# Side-chain swaps in a nanobody against Immunity protein 51

The target is Immunity protein 51 from Microbacteriaceae.

Target sequence: MSERHEPATRRDFVVDGETFSLTIRADSFQFTWIKGPNPDYGFGGTLAGAGTEADRAAMLANLMTDQEATSQIRAFLKDIDPATGYLWD

Starting nanobody, numbered sequentially like the target: EVQLVESGGGLVQPGGSLTLSCAASGFTFRIYDMAWYRQAPGKKRELVAYIFPGGPADYMDSVKGRFTISRDNAKNSVYLQMNSLRAEDTAVYYCAKTGGVSGRGGSSGYEYWGQGTLVTVSS

Every structure and change in binding described here is a computational prediction, not an experimental observation.

## 1. Arg30 to Lys

The starting design is our first template, the best design so far. What happens if its CDR1 takes the swap Arg30 to Lys?

Result: The swap is predicted to be neutral, and the template stays. Arg30 forms a salt bridge with target Asp79, whereas lysine, despite its matching charge, only grazes that residue. In the framework, binder Tyr37 gains contact with target Ala48, while binder Leu47 leaves target Gly49. The salt bridge appears dispensable here.

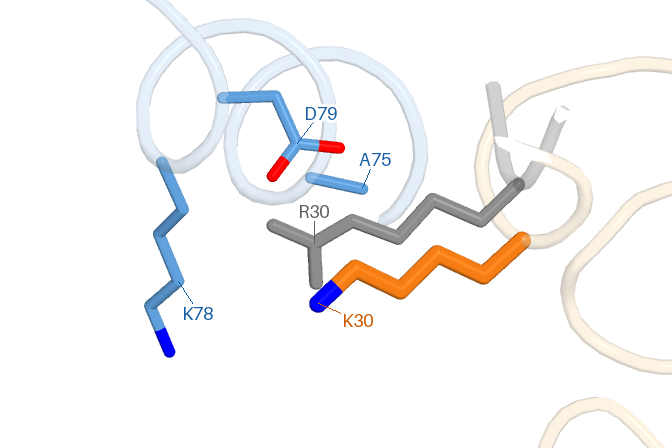
Arg30 to Lys, with the old side chain in gray, the new one in orange, and target Ala75, Lys78 and Asp79 in blue. Dashes in these pictures mark polar contacts in a single prediction; the text goes by what most predictions agree on, which may be fewer bonds.

## 2. Asp58 to Met and Gly103 to Val

What would you expect from Asp58 to Met in CDR2 together with Gly103 to Val in CDR3?

Result: This mutant is predicted to bind worse and is set aside. In the template, Asp58 rests against target Met59, and Gly103 skims target Pro39, Asp40, Tyr41 and Tyr86. The mutant cannot be placed reliably, so its contacts offer no explanation, and either swap could be responsible.

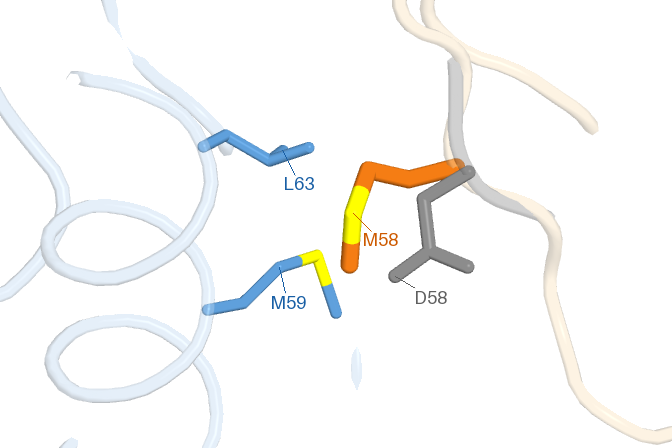
Asp58 to Met, overlaid on the earlier design's pose, beside target Met59 and Leu63.

## 3. Arg104 to Trp

How does CDR3 respond when Arg104 to Trp trades a positive charge for a large aromatic side chain?

Result: Computed binding is about the same, so the template keeps arginine. Arg104 lies against target Tyr41 and Tyr86 and forms a salt bridge with Asp89. Tryptophan loses the bridge and only brushes the tyrosines. New framework contacts, from binder Tyr37 to target Ala48 and Gly49 and from binder Glu46 to target Ala50, may compensate.

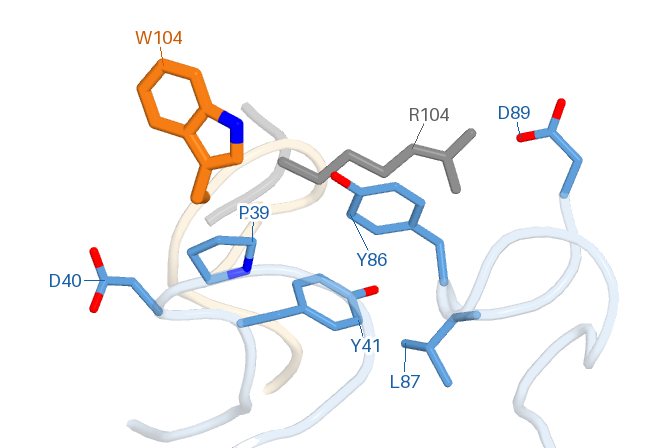
Arg104 to Trp near target Tyr41, Tyr86 and Asp89.

## 4. Glu111 to Phe

Further along CDR3, what does Glu111 to Phe do?

Result: The modelled interaction gets much stronger, and this mutant becomes the template. Glu111 has no lasting contact with the target, but phenylalanine packs against target Thr46 and Ala48. The ring probably covers the methyl groups of these small residues, a job for which a carboxylate is poorly suited. The framework adjusts too: binder Tyr37 meets target Ala48, and binder Leu47 moves from target Gly49 to Met59.

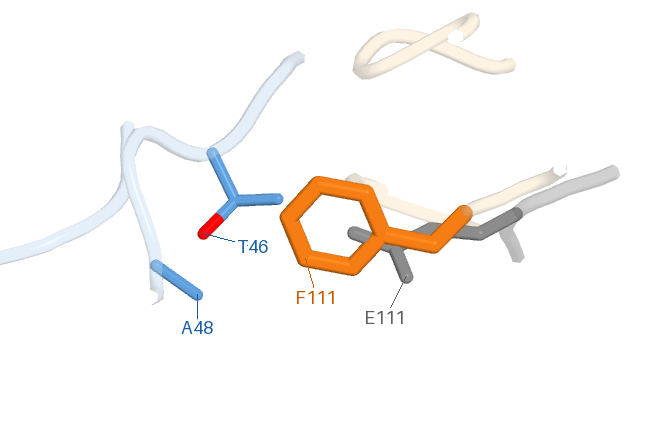
Glu111 to Phe beside target Thr46 and Ala48.

## 5. Thr98 to Glu

What if Thr98 to Glu puts an acid near the start of CDR3?

Result: There is a large predicted loss, and Thr98 stays. Its backbone hydrogen-bonds to that of target Thr46, in a strand, while the mutant has no dependable bound structure. Glutamate offers the same backbone groups, so the side chain is the likely cause. Short, beta-branched threonine favors an extended backbone and may fit where a longer residue cannot.

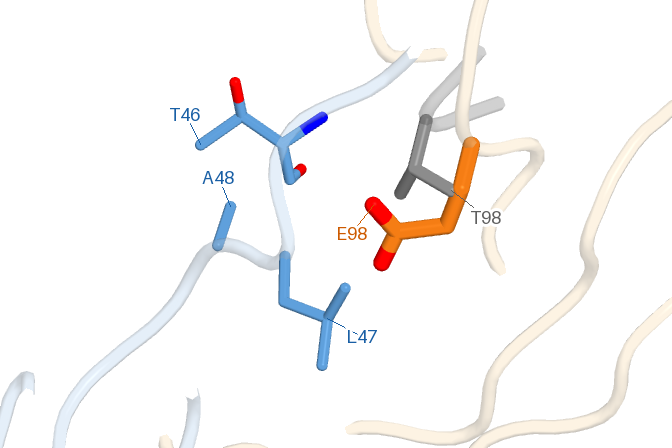
Thr98 to Glu with target Thr46, Leu47 and Ala48.

## 6. Tyr32 to Phe and Pro56 to Asn

Consider Tyr32 to Phe in CDR1 with Pro56 to Asn in CDR2. Which way does the prediction move?

Result: The pair is predicted to be beneficial, and both swaps enter the template. Tyr32 has only glancing contact with target Leu87, whereas phenylalanine, lacking the hydroxyl, settles against it. Pro56 simply leans on target Glu68, but asparagine's amide can donate a hydrogen bond to it. Binder Leu47 also picks up the target's own Leu47. Both swaps make chemical sense, but their contributions cannot be separated.

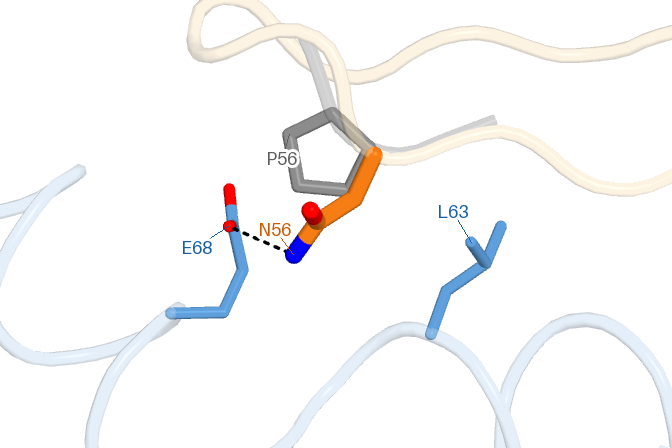
Pro56 to Asn near target Leu63 and Glu68.

## 7. Tyr50 to Glu and Arg104 to Tyr

How does the design fare with Tyr50 to Glu in CDR2 and Arg104 to Tyr in CDR3?

Result: Computed binding goes down sharply, and neither swap is kept. In the template, Tyr50 covers target Thr46 and Leu47, and Arg104 lies along target Tyr41 and Tyr86. No trustworthy pose emerges for the mutant. Since position 104 tolerates an aromatic residue in mutant 3, suspicion falls on the charge placed beside target Leu47, though that swap is not tested alone.

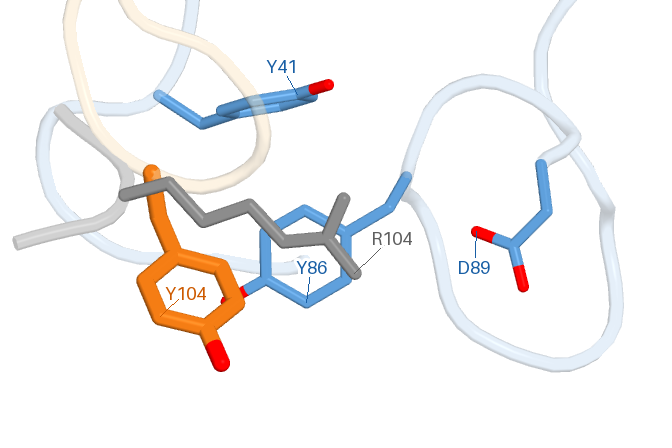
Arg104 to Tyr with target Tyr41, Tyr86 and Asp89.

## 8. Asp58 to Ile

What follows when Asp58 to Ile makes this CDR2 position nonpolar?

Result: The modelled interaction gets weaker, so aspartate remains. In this template, Asp58 touches target Met59 and Leu63 and hydrogen-bonds to Asn62. Isoleucine retains only Leu63, and binder Leu47 loses contact with target Leu47 and Met59. This helical patch mixes polar and nonpolar groups, so it may prefer a small side chain that can accept a hydrogen bond.

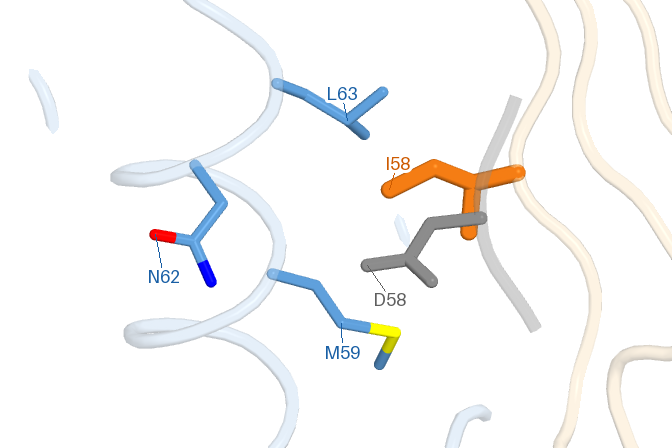
Asp58 to Ile beside target Met59, Asn62 and Leu63.

## 9. Phe52 to Thr

Phe52 to Thr puts a smaller, more polar residue into CDR2. What is your guess?

Result: The mutant is predicted to bind far worse and is dropped. Phe52 nestles among target Phe29, Leu63, Met64 and Glu68, while threonine makes only faint contact with target Ala75. Binder Phe32 also leaves target Leu87, and binder Asp58 loses its hydrogen bond to target Asn62. The ring seems to anchor the nanobody in a largely hydrophobic site that threonine cannot fill.

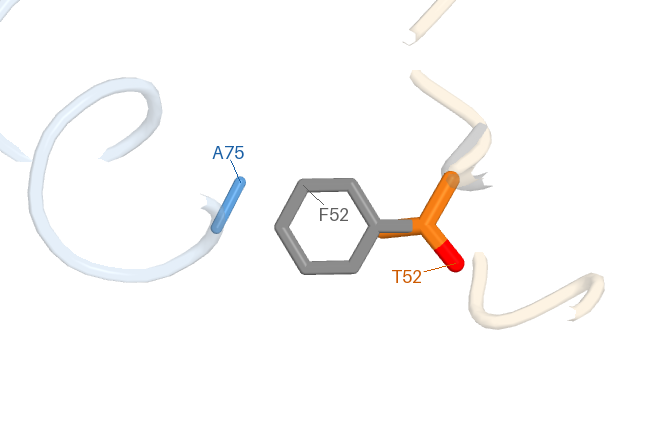
Phe52 to Thr near target Ala75, with the old binder superimposed on the new pose.

## 10. Asp33 to Tyr and Phe52 to Lys

What about Asp33 to Tyr in CDR1 combined with Phe52 to Lys in CDR2?

Result: The combination is predicted to be strongly deleterious, and the template holds. Asp33 sits against target Phe29, whereas tyrosine hydrogen-bonds to target Glu68 and Gln72. Lys52 forms a salt bridge with target Glu68 but gives up Phe29, Leu63 and Met64, and binder Asn56 loses its bond to that glutamate. The new polar contacts apparently do not repay the lost hydrophobic packing.

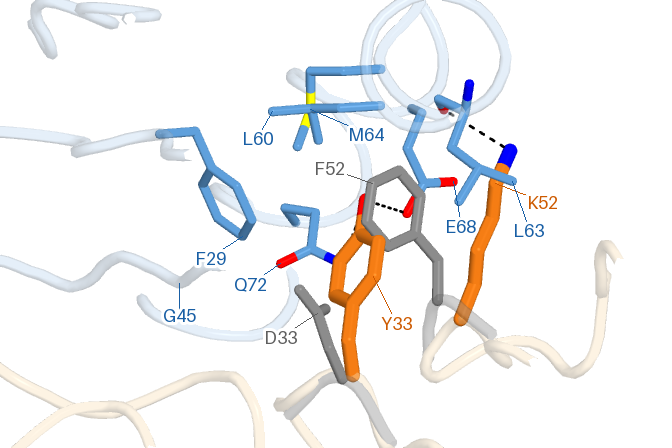
Phe52 to Lys and Asp33 to Tyr among target Phe29, Leu63, Met64, Glu68 and Gln72.

## 11. Val101 to Ile and Arg104 to Trp

What happens when Val101 to Ile and Arg104 to Trp both add bulk to CDR3?

Result: A large predicted loss leaves the template unchanged. The immediate partners do not explain it, since position 101 still meets target Tyr41 and Leu87, and position 104 still meets target Tyr41 and Tyr86. Elsewhere, CDR2 contacts rearrange and binder Thr98 loses its backbone bond to target Thr46. Trp104 alone is neutral in an earlier template, so isoleucine, or the two together, may push the loop out of place.

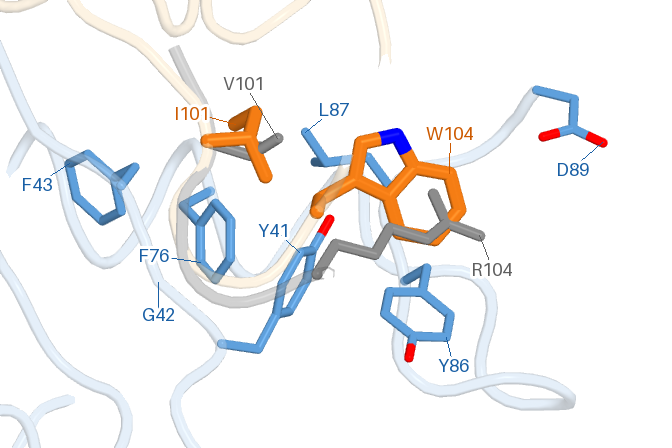
Val101 to Ile and Arg104 to Trp beside target Tyr41, Tyr86 and Leu87.

## 12. Phe52 to Ile and Tyr59 to Lys

Within CDR2, how do Phe52 to Ile and Tyr59 to Lys play out?

Result: Computed binding falls steeply, and both swaps are discarded. Isoleucine keeps target Leu63 and Glu68 but misses Phe29 and Met64, which phenylalanine reaches. Binder position 59 hardly engages target Met59 with either side chain. Hydrophobicity without the ring's reach may be insufficient at position 52, although the lysine could also contribute.

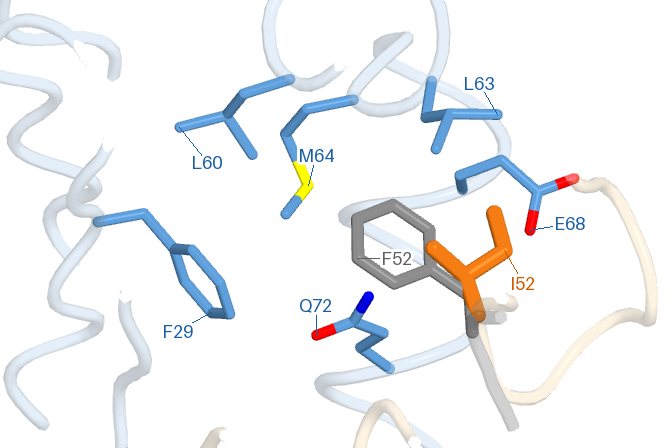
Phe52 to Ile with target Phe29, Leu63, Met64 and Glu68.

## 13. Phe32 to Trp and Phe52 to Tyr

Suppose we exchange aromatic for aromatic, with Phe32 to Trp in CDR1 and Phe52 to Tyr in CDR2. What then?

Result: The modelled interaction gets much weaker, so both phenylalanines stay. In the template, Phe32 contacts target Leu87, and Phe52 occupies the site around target Phe29, Leu63 and Met64. The mutant's placement is too uncertain to read. A buried hydroxyl at 52 or an oversized ring at 32 could each be costly.

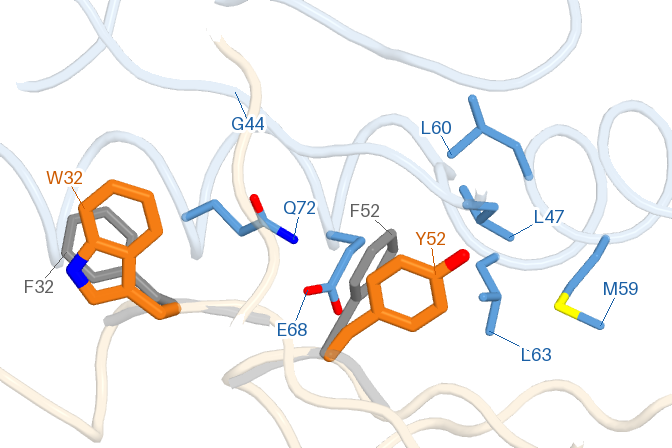
Phe52 to Tyr and Phe32 to Trp, overlaid on the earlier design's pose, with target Gly44, Leu63, Glu68 and Gln72.

## 14. Thr28 to Lys and Gly100 to Thr

Where do Thr28 to Lys in CDR1 and Gly100 to Thr in CDR3 take the design?

Result: Computed binding goes up, and this mutant is the new template. Thr28 scarcely reaches target Asp79, whereas lysine lies against target Trp88. Thr100 preserves glycine's backbone hydrogen bond to target Gly44 and may stiffen the loop. Binder Tyr50 gains target Leu63 and binder Phe52 gains target Gln72, although binder Phe32 and Val101 let go of target Leu87. The predicted gain belongs to the pair, as neither swap is tried alone.

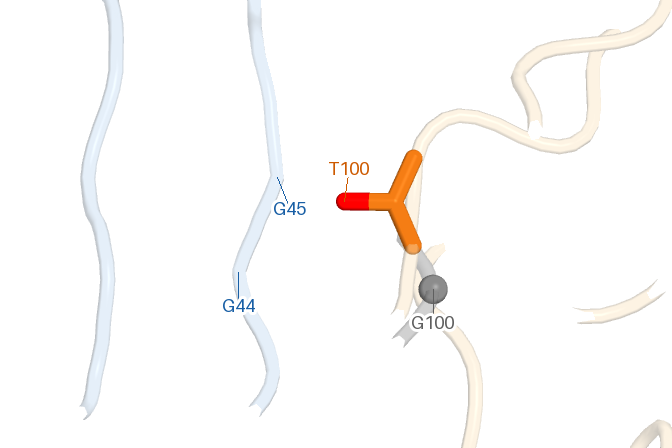
Gly100 to Thr beside target Gly44 and Gly45.

## 15. Gly99 to Pro and Gly103 to His

What comes of replacing two more CDR3 glycines, through Gly99 to Pro and Gly103 to His?

Result: This mutant is predicted to bind much worse, and the glycines remain. Gly99 lightly touches target Gly44 and Gly45, as Gly103 does target Asp40 and Tyr41. Without a credible structure for the mutant, any reason is tentative. Proline might distort the stretch that pairs with the target's strand, or position 103 might need glycine's flexibility.

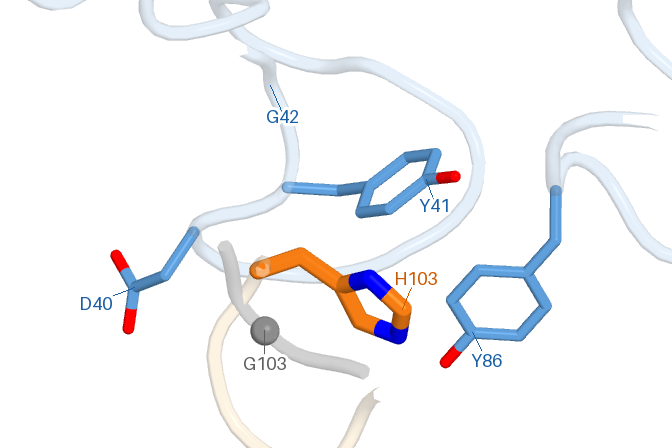
Gly103 to His near target Asp40, Tyr41, Gly42 and Tyr86.

## 16. Ser102 to Val

Ser102 to Val removes a hydroxyl from CDR3. How does the prediction respond?

Result: The modelled interaction is essentially unchanged, and the template keeps serine. Ser102 hydrogen-bonds to target Gln30 and, through both side chain and backbone, to the backbone of target Gly42. Valine retains the bond between backbones and packs against both residues, which seems to offset the missing hydroxyl.

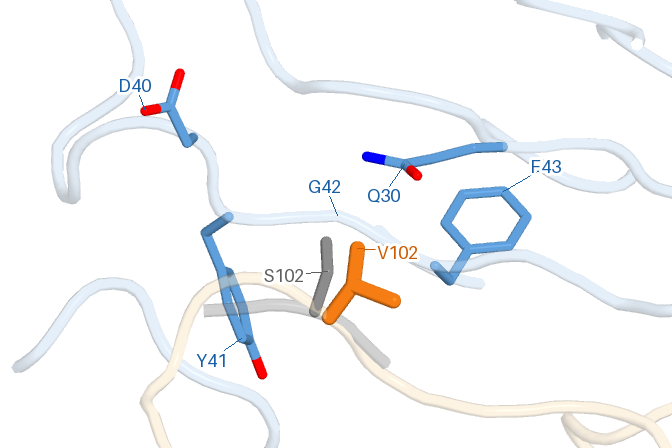
Ser102 to Val with target Gln30, Asp40 and Gly42.

## 17. Lys28 to Arg and Thr98 to Met

What do you make of Lys28 to Arg in CDR1 alongside Thr98 to Met in CDR3?

Result: The pair brings a large predicted loss and is not carried forward. Arginine keeps target Trp88 and adds a salt bridge to Asp79. Methionine, however, loses the backbone bond to target Thr46 and merely grazes Ala48. Framework hydrogen bonds also vanish, from binder Tyr37 to target Leu47 and from binder Arg45 to target Ala50. Together with mutant 5, this suggests position 98 as the cause without proving it.

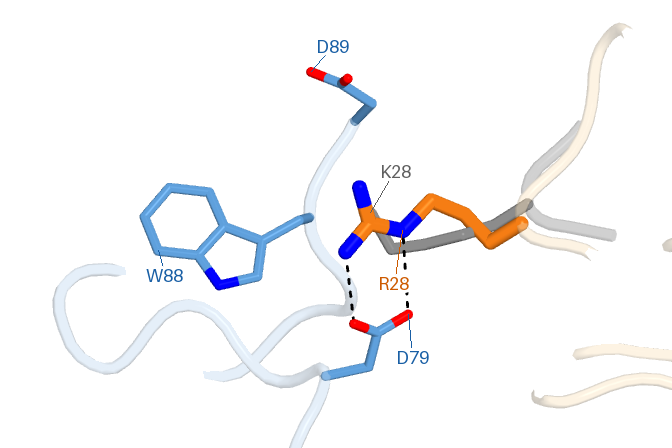
Lys28 to Arg beside target Asp79, Trp88 and Asp89.

## 18. Tyr110 to Pro

Toward the end of CDR3, what is the effect of Tyr110 to Pro?

Result: The swap is predicted to be deleterious, and tyrosine stays. Neither residue holds a steady contact with the target, so contacts do not account for this. Proline restricts the backbone and might disturb the placement of neighboring binder Phe111.

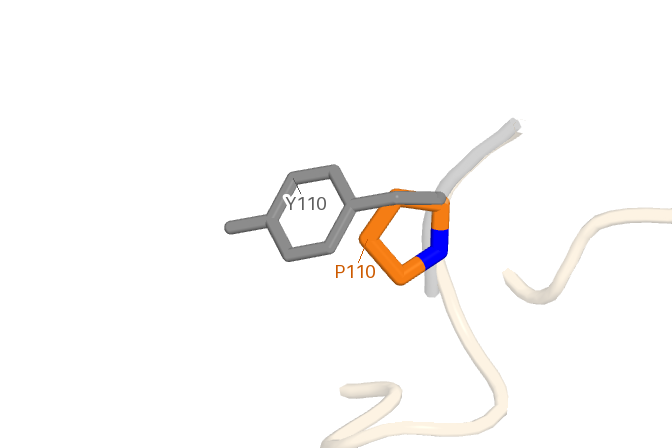
Tyr110 to Pro, with no target residue near enough to draw.

## The final design

The best design is mutant 14, which is predicted to bind far better than the start and has a confidently modelled interface. It carries Thr28 to Lys, Tyr32 to Phe, Pro56 to Asn, Gly100 to Thr and Glu111 to Phe.

Final sequence: EVQLVESGGGLVQPGGSLTLSCAASGFKFRIFDMAWYRQAPGKKRELVAYIFPGGNADYMDSVKGRFTISRDNAKNSVYLQMNSLRAEDTAVYYCAKTGTVSGRGGSSGYFYWGQGTLVTVSS

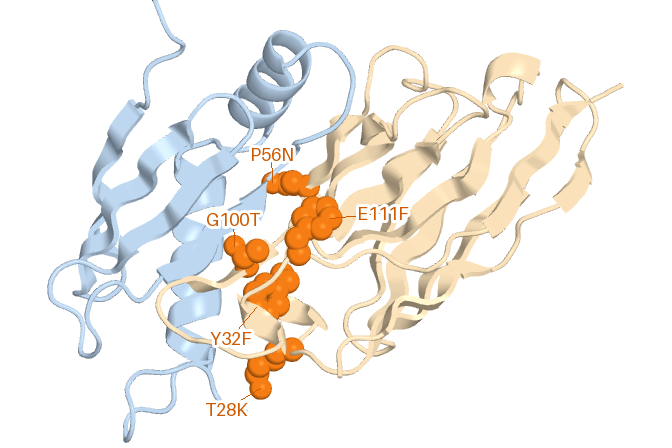
The final complex, with the target in pale blue, the binder in pale orange, and side chains that differ from the start as orange spheres.

## What does this target want from a binder?

The predictions favor aromatic rings on the target's nonpolar patches. Binder Phe52 fills the site around target Phe29, Leu63 and Met64, and every mutant replacing it is predicted to bind far worse. Binder Phe111, on target Thr46, gives a large predicted gain by itself, while binder Tyr50 covers target Thr46, Leu47 and Leu63.

They also favor a CDR3 that pairs backbone to backbone with the target's strand, joining binder positions 98, 100 and 102 to target Thr46, Gly44 and Gly42. Compact side chains suit this stretch of the binder: threonine at 98 and 100, valine at 101, and serine or valine at 102.

Around this core, the preferred design places small polar groups by the target's helices, with binder Asn56 at target Glu68 and binder Asp58 beside target Met59 and Leu63. It also lays binder Lys28 against target Trp88. The salt bridges of binder Arg30 and Arg104 appear negotiable.

On the binder, the predictions argue against long side chains at 98, nonpolar replacements at 58 and proline at 110. Paired swaps also cast doubt on an acid at 50, proline at 99 and extra bulk at 101 or 103. Above all, they favor keeping the aromatic packing and backbone pairing over trading either for a new salt bridge.